# A minibinder for the ChrB C-terminal domain

Our target was a bacterial ChrB C-terminal domain-containing protein.

Target sequence: MKWVTRERPKIDRIACPWLIARFIDDAPEFLYVPAKDVLAVAEAQGAVPYDIPGVELSHVGELCSFDALLAKYKLDAPPLQQLAAIVRGADTSRLDLTPQSAGLYAISLGLSKKFSDDHEMLRYGMVMYDALYAWCESR

Starting binder: GESRRERLRRLNRAGAEREAEELFEITRKWLAKKGDPDSREFFEENQGLFRAAIFTLFAAEYDQ

Here is the predicted structure of the unmutated complex.
């Protein structure tokens, strides 16, 4: 299935693809396009939009798009809940929400500066979230 | 000037470095067993970057 969001992803728009690829969709295709084009691309290509204002899979109240995916697909395993809190803190600028949220935010800024190619950023993020999930499982 | 608490936090930063190295090894082993081949190769090619990222993840915990 195709999934589309805004280009120049921060770590939260990499966390969601990680969750999708590992728990939701066996053969995902991720598209990063200019913010103004996301809904048109979603309609034209049958892609599911996420993490933009006004779509189902986006921020609701104090919850981020990662939380919306967990709720929609009923993913409530404890390591995913721990990871969700870390992501939520980083993504919603509540950097004291968990001990790791500020660090994840700092990493997100660094990735945006280091990688001009969004799919290279995604490759790094996939491995980073595998690592973070393994840590959550070990707790 | 630097307080006693600030000195203790610097000592605990050395502990954060040891924990980050431990998690780096957990990650490497996890990828070897459960990771896809592309993720394993990318991790191996970029170990320094991943060490720094893992340390950054835990460093703020010890600045509290």
């Amino acid at each position: 299935m195709k999934w589309v969001t805004r280009e120049r992803p921060k770590i939260d728009r990499i966390a969601c693809p990680w969750l999708i690829a590992r728990f939701i969709d066996d053969a995902p295709e991720f598209l990063y396009v200019p913010a103004k084009d996301v809904l048109a691309v979603a309609e034209a290509q049958g892609a599911v939009p996420y993490d933009i204002p006004g779509v189902e899979l986006s921020h609701v109240g104090e919850l981020c798009s990662f939380d919306a995916l967990l709720a929609k697909y009923k993913l409530d395993a404890p390591p995913l809940q721990q990871l969700a809190a870390i992501v939520r803190g980083a993504d919603t600028s509540r950097l004291d929400l968990t001990p790791q949220s500020a660090g994840l935010y700092a990493i997100s800024l660094g990735l945006s500066k280091k990688f001009s190619d969004d799919h290279e950023m995604l490759r790094y993020g996939m491995v980073m979230y595998d690592a973070l999930y393994a840590w959550c499982e070990s707790r | 000037g630097e307080s006693r608490r600030e000195r203790l936090r610097r000592l605990n930063r050395a502990g954060a470095e040891r924990e980050a190295e431990e998690l780096f090894e957990i990650t490497r082993k996890w990828l070897a067993k459960k990771g896809d081949p592309d993720s394993r190769e990318f991790f191996e090619e970029n170990q320094g970057l991943f060490r720094a990222a893992i340390f950054t993840l835990f460093a703020a915990e010890y600045d509290q």

Every structure and binding effect here came from computation, and none from measurement.

## The binder's second helix

The first mutant had valine in place of Leu49. Introducing it was predicted to leave binding about level with the reference, meaning the best design so far, at this point the starting binder. Val49 rested against the target's Tyr124, but the reference had no reliable bound structure to compare it with, and the replacement was not kept.

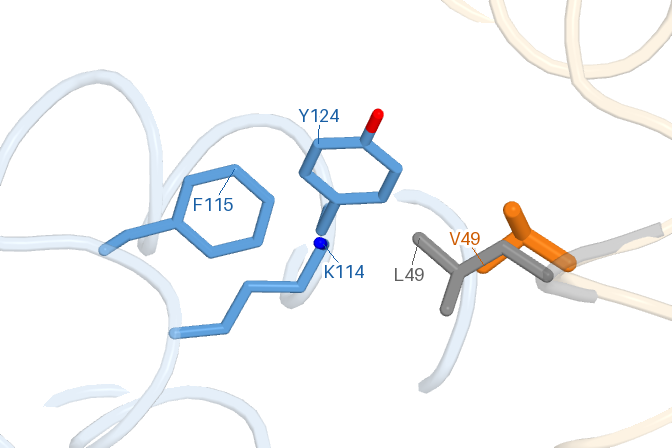
Valine in place of Leu49, with the old side chain gray, the new one orange, and target residues Lys114, Phe115 and Tyr124 blue. The close-ups each come from a single predicted structure, whose polar contacts are dashed; the discussion ignores those that don't recur across predictions.

Next came threonine in place of Glu61. This mutant's affinity was estimated to be close to that of the reference. It shed a negative charge near the end of the helix, but neither version could be placed on the target with confidence.

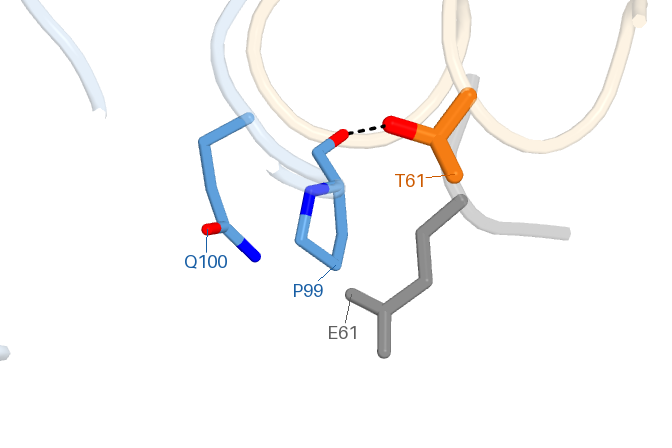
Threonine in place of Glu61, with target residues Pro99 and Gln100.

What if the binder had alanine in place of Asp38 and arginine in place of Ala53? It was expected to bind about equally well. The pair made the helix more positive, yet still gave no dependable picture of the complex.

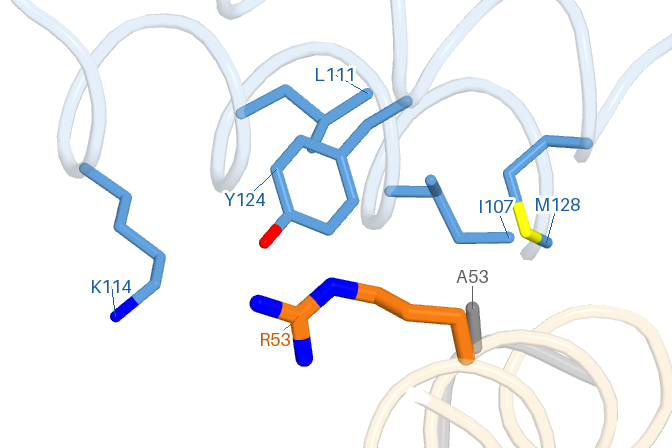
Arginine in place of Ala53, with target residues including Ile107, Leu111 and Met128.

So here was the deal with serine in place of Asp38 and proline in place of Leu57: predicted binding was worse. There were no trustworthy contacts to read. Proline lacks the backbone NH that a helix uses for hydrogen bonding, making it the likelier culprit, though it was not tried alone.

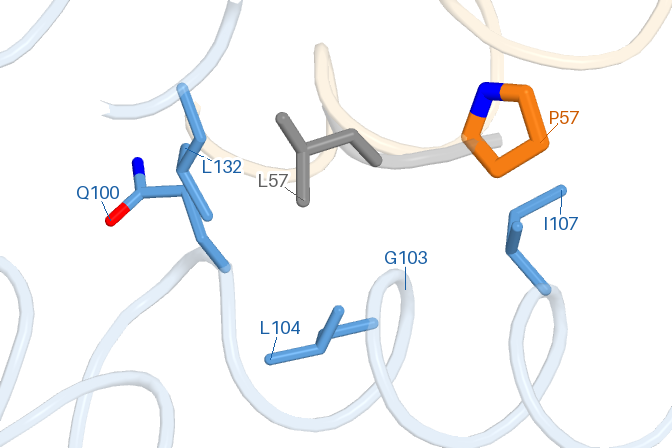
Proline in place of Leu57, with target residues including Leu104, Ile107 and Leu132.

With phenylalanine in place of Ser39 and tyrosine in place of Phe50, computed binding came out weaker than for the reference. One replacement added a bulky ring, and the other a hydroxyl, which is costly to bury without a partner. With the binder's position uncertain, either could have been responsible.

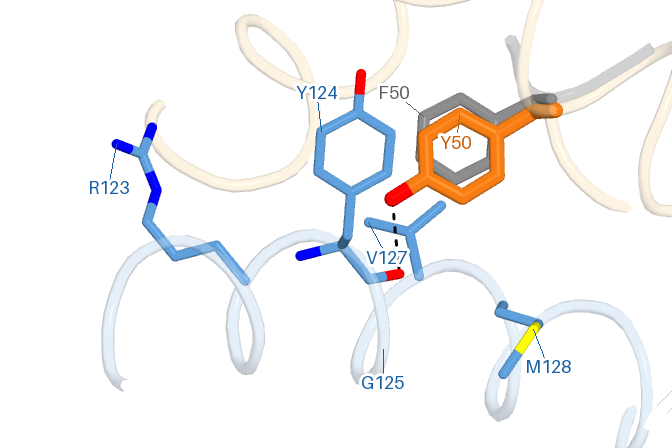
Tyrosine in place of Phe50, with target residues including Tyr124, Val127 and Met128.

## Facing the target helix from Arg123 to Ala134

Against the target, lysine in place of Leu31 made for a worse binder in the prediction. No reliable contacts explained this. Putting a charge at a hydrophobic position in the binder's first helix may have disturbed packing, either within the binder or at the interface.

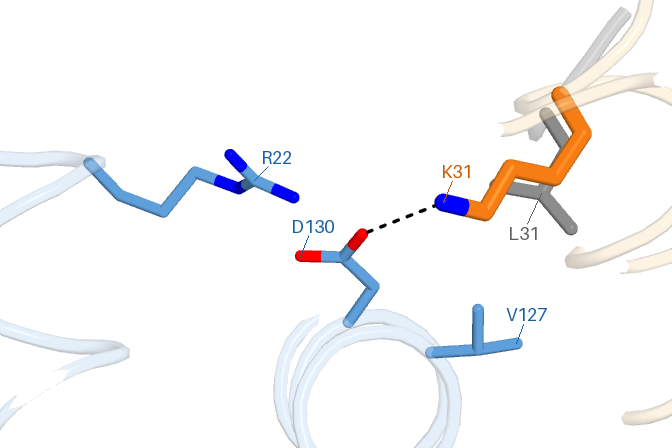
Lysine in place of Leu31, with target residues Arg22, Val127 and Asp130.

Introducing tryptophan in place of Phe42 and isoleucine in place of Ala53 left predicted binding about where it was. Both added hydrophobic bulk, but the binder still found no clear seat on the target. Remember that a neutral pair can hide opposing effects.

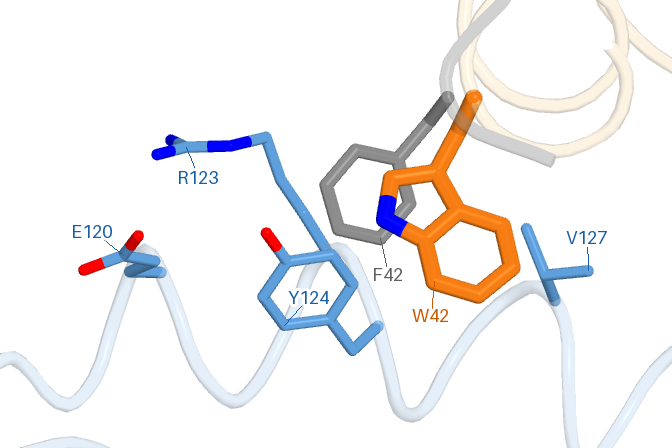
Tryptophan in place of Phe42, with target residues Glu120, Arg123, Tyr124 and Val127.

The next mutant carried phenylalanine in place of both Leu31 and Leu49, and its estimated affinity was close to the reference's. Phe31 lay against the target's Val127 and Asp130, while Phe49 met the target's Leu111, Lys114 and Tyr124. Those plausible contacts brought no clear gain, so the starting binder remained the reference.

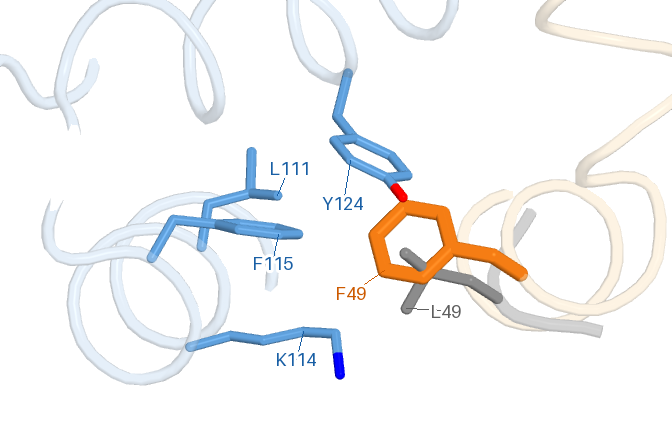
Phenylalanine in place of Leu49, with target residues Leu111, Lys114, Phe115 and Tyr124.

And if the binder had glutamate in place of Asn46? It was predicted to bind better, and this mutant became the reference. The binder now had a defined position, yet Glu46 made no lasting contact with the target, so direct contacts did not explain the gain. Glutamate suits a helix better than asparagine does, and may have steadied the binder's second helix.

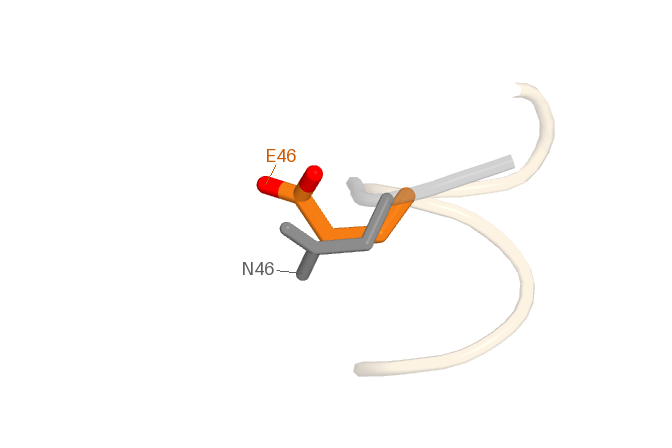
Glutamate in place of Asn46, with no target residue near enough to be drawn.

Here was the deal with glutamate in place of Phe42 and phenylalanine in place of Leu49: modelled binding was worse than for the new reference. Phe42 had covered the target's Arg123, Tyr124 and Val127, and Leu49 had leaned on that same tyrosine. The mutant lost its clear placement, perhaps because a carboxylate was a poor substitute for a ring on that partly hydrophobic patch, though either replacement could have contributed.

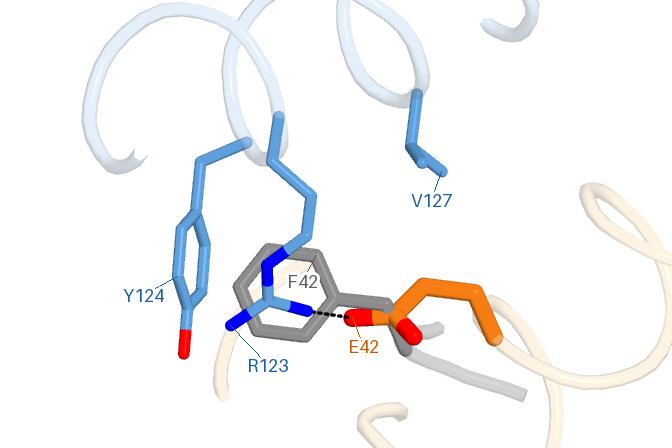
Glutamate in place of Phe42, with target residues Arg123, Tyr124 and Val127.

With valine in place of Thr27, predicted binding came out far weaker. Thr27, in the first helix, had sat against the target's Ala131, and the mutant gave no convincing complex. Valine is nearly the same size, with a methyl where threonine has a hydroxyl. That suggested the hydroxyl mattered, although the contacts did not show why.

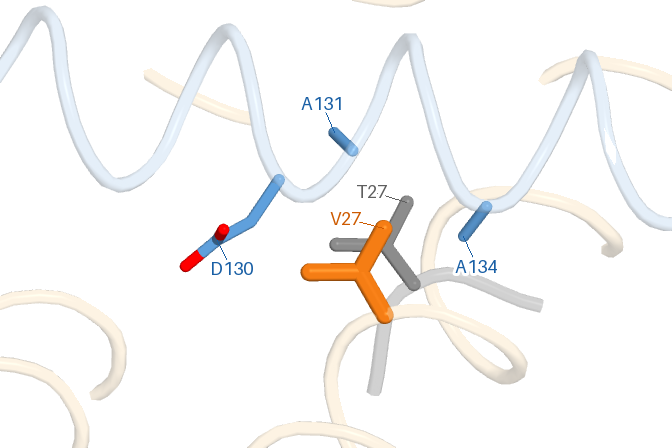
Valine in place of Thr27, with target residues Asp130, Ala131 and Ala134.

Against the target, leucine in place of Phe43 and serine in place of Glu61 made for a much worse predicted binder. Phe43 had touched the target's Val127, and Glu61 its Pro99. With both side chains shortened, the bound arrangement became uncertain, possibly through lost packing at either site.

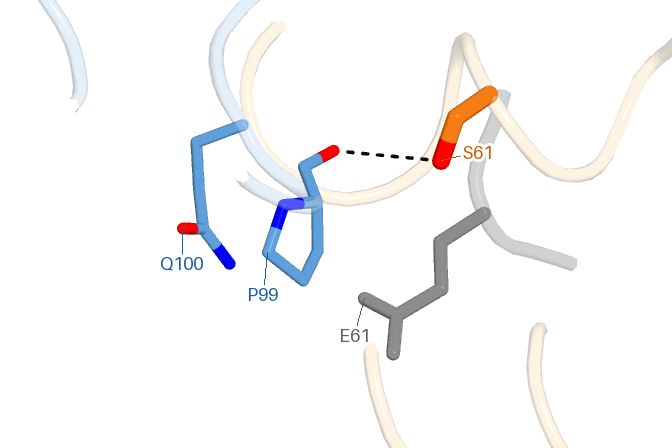
Serine in place of Glu61, with target residues Pro99 and Gln100.

Introducing tryptophan in place of Phe42, this time alone, lowered computed binding. Phenylalanine had fitted against the target's Arg123, Tyr124 and Val127, whereas the tryptophan mutant could not be reliably positioned. The larger indole may have been too much for that space.

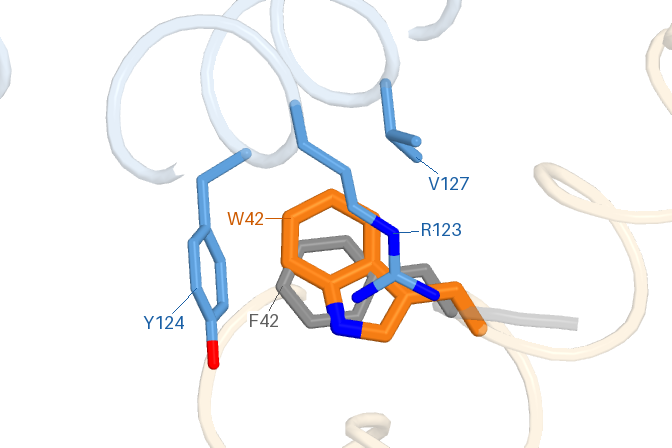
Tryptophan in place of Phe42, with target residues Arg123, Tyr124 and Val127.

## The target surface from Ala102 to Met128

Then came methionine in place of Ala53. This mutant's affinity was estimated to be far higher, and it became the reference, carrying Glu46 along. Alanine had reached only the target's Met128, while methionine also reached its Ile107 and Leu111. The long, flexible side chain probably filled hydrophobic space between two target helices.

Elsewhere, the binder's Glu46 now touched and hydrogen-bonded to target Tyr124, its Ile26 met target Ser138, and its Asp36 was no longer near the like charge of target Asp130. In exchange, binder Asp38 lost a salt bridge to target Arg123, and binder Phe50 came away from target Met128.

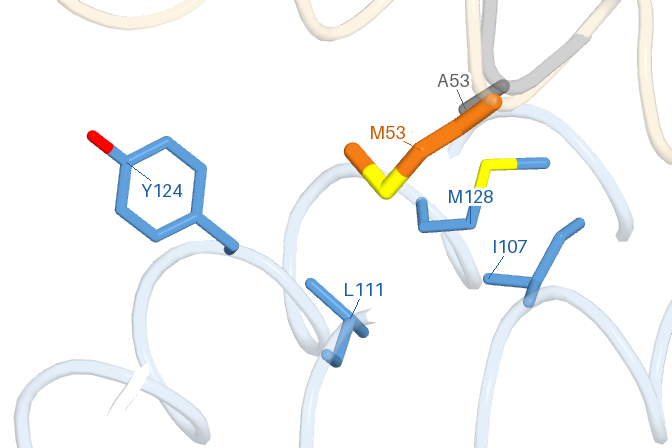
Methionine in place of Ala53, with target residues Ile107, Leu111, Tyr124 and Met128.

If the binder took phenylalanine in place of Glu46 and lysine in place of Ala60, it was expected to bind far worse. Glu46 had made a hydrogen bond to the target's Tyr124 that phenylalanine could not, and Ala60 had sat against the target's Ala102, where lysine may have been crowded. The mutant had no dependable placement, and the two effects could not be separated.

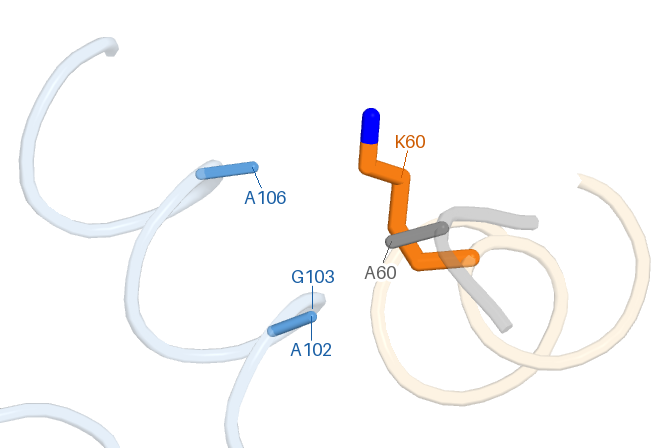
Lysine in place of Ala60, with target residues Ala102, Gly103 and Ala106.

So here was the deal with leucine in place of Phe42 and glutamine in place of Glu61: predicted binding was far better, and both went into the reference. With Met53 present, Phe42 had touched only the target's Arg123 and Tyr124, and leucine added Val127. Gln61 kept the contact with target Pro99 while dropping a charge. A snugger fit at 42, neutrality at 61, or both may have helped.

The binder's Phe58 also gained contact with target Gln100. The improvement came even though binder Asp36 was back near target Asp130, binder Ile26 left target Ser138, and Glu46 lost its hydrogen bond.

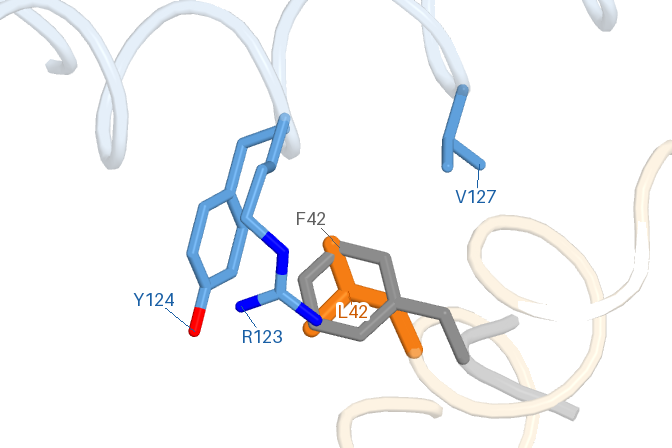
Leucine in place of Phe42, with target residues Arg123, Tyr124 and Val127.

## The edges, near the target's Arg22 and Pro99

With threonine in place of Asp36, in the binder's loop, computed binding came out about equal, and the reference stayed. Aspartate had formed a salt bridge with the target's Arg22 while sitting near its negative Asp130. Threonine only grazed Arg22, so losing an attraction and a repulsion may have evened out. The binder's Ser39 and Glu46 gained hydrogen bonds to target Asp130 and Tyr124 respectively, while its Ile54 lost contact with target Met128.

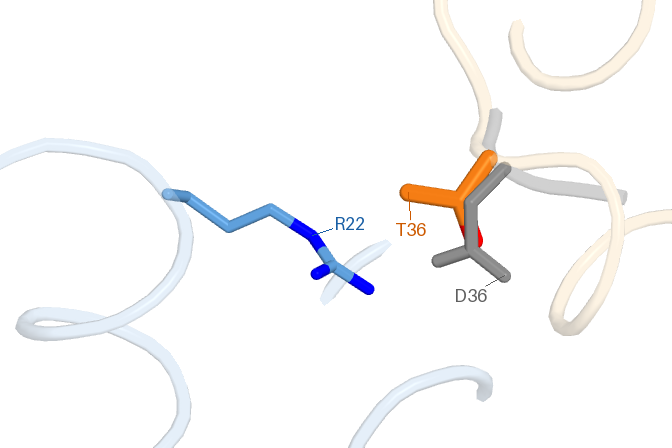
Threonine in place of Asp36, with target residue Arg22.

Against the target, valine in place of Ser39 and phenylalanine in place of Gln61 made for a far worse binder, as modelled. Serine had only brushed the target's Arg22, Val127 and Asp130. Valine settled against Val127, and Phe61 still met target Pro99. Glu46 even regained its hydrogen bond, so the contacts did not explain the drop. Valine's modest helix preference, or a poorly buried ring at 61, might have been the cost.

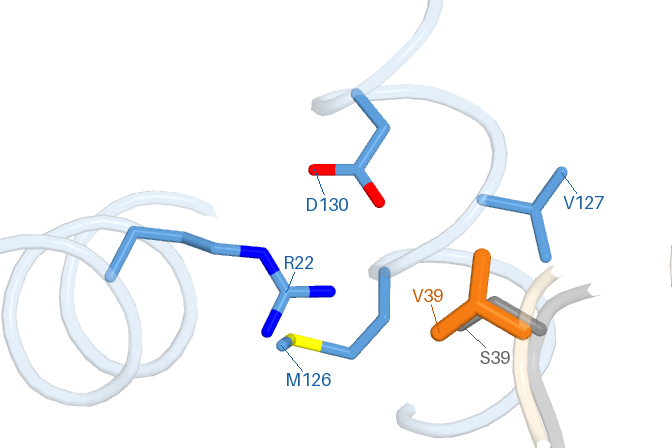
Valine in place of Ser39, with target residues Arg22, Met126, Val127 and Asp130.

Introducing glutamate in place of both Asp38 and Gln61 lowered predicted binding. In this reference Asp38 again had its salt bridge to the target's Arg123, but the longer Glu38 held no steady contact despite having the same charge. Glu61 stayed on target Pro99 and added a hydrogen bond to target Gln100. Meanwhile, the binder's Met53 and Ile54 both came off target Met128, and these losses probably outweighed the new bond.

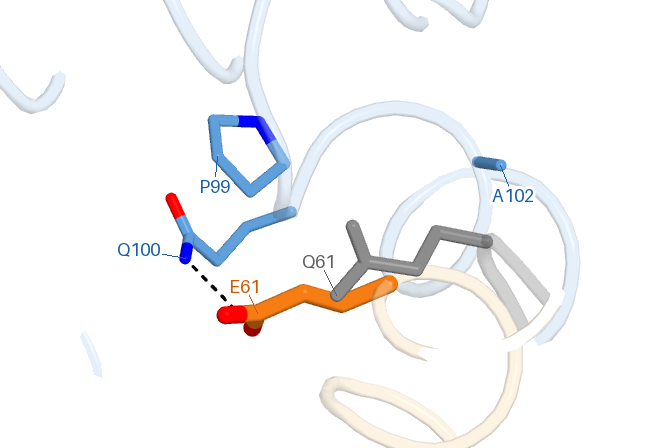
Glutamate in place of Gln61, with target residues Pro99, Gln100 and Ala102.

## The whole interface

The best design overall carried Leu42, Glu46, Met53 and Gln61. It was predicted to bind far better than the starting binder, with a confidently modelled interface.

Final binder: GESRRERLRRLNRAGAEREAEELFEITRKWLAKKGDPDSRELFEEEQGLFRAMIFTLFAAQYDQ

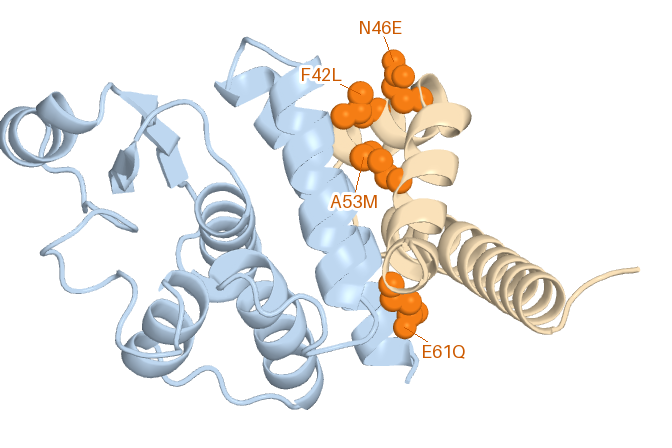
The final complex, with the target pale blue, the binder pale orange, and the side chains that differ from the start as orange spheres.

So what did this target want? The predictions favored a hydrophobic center on the binder's second helix, above all a long, flexible methionine at 53 reaching the target's Ile107, Leu111 and Met128. The binder's Phe43, Leu49, Phe50, Ile54, Leu57 and Phe58 extended that surface. From the first helix, Thr27, Trp30 and Leu31 covered the target between Asp130 and Ala134. Around the edge, the binder's Glu22, Lys34, Asp36 and Asp38 paired with the target's Arg139, Glu137, Arg22 and Arg123 respectively, though the Asp36 bridge appeared dispensable.

The predictions also favored helix-friendly glutamate at 46 and, as a pair, medium-sized leucine at 42 with neutral, polar glutamine at 61. They argued directly against valine at 27, lysine at 31 and tryptophan at 42. Less certainly, because these came in pairs, they argued against proline at 57, a charge at 42, an aromatic ring at 46 or 61, and larger side chains at 38, 39 and 60.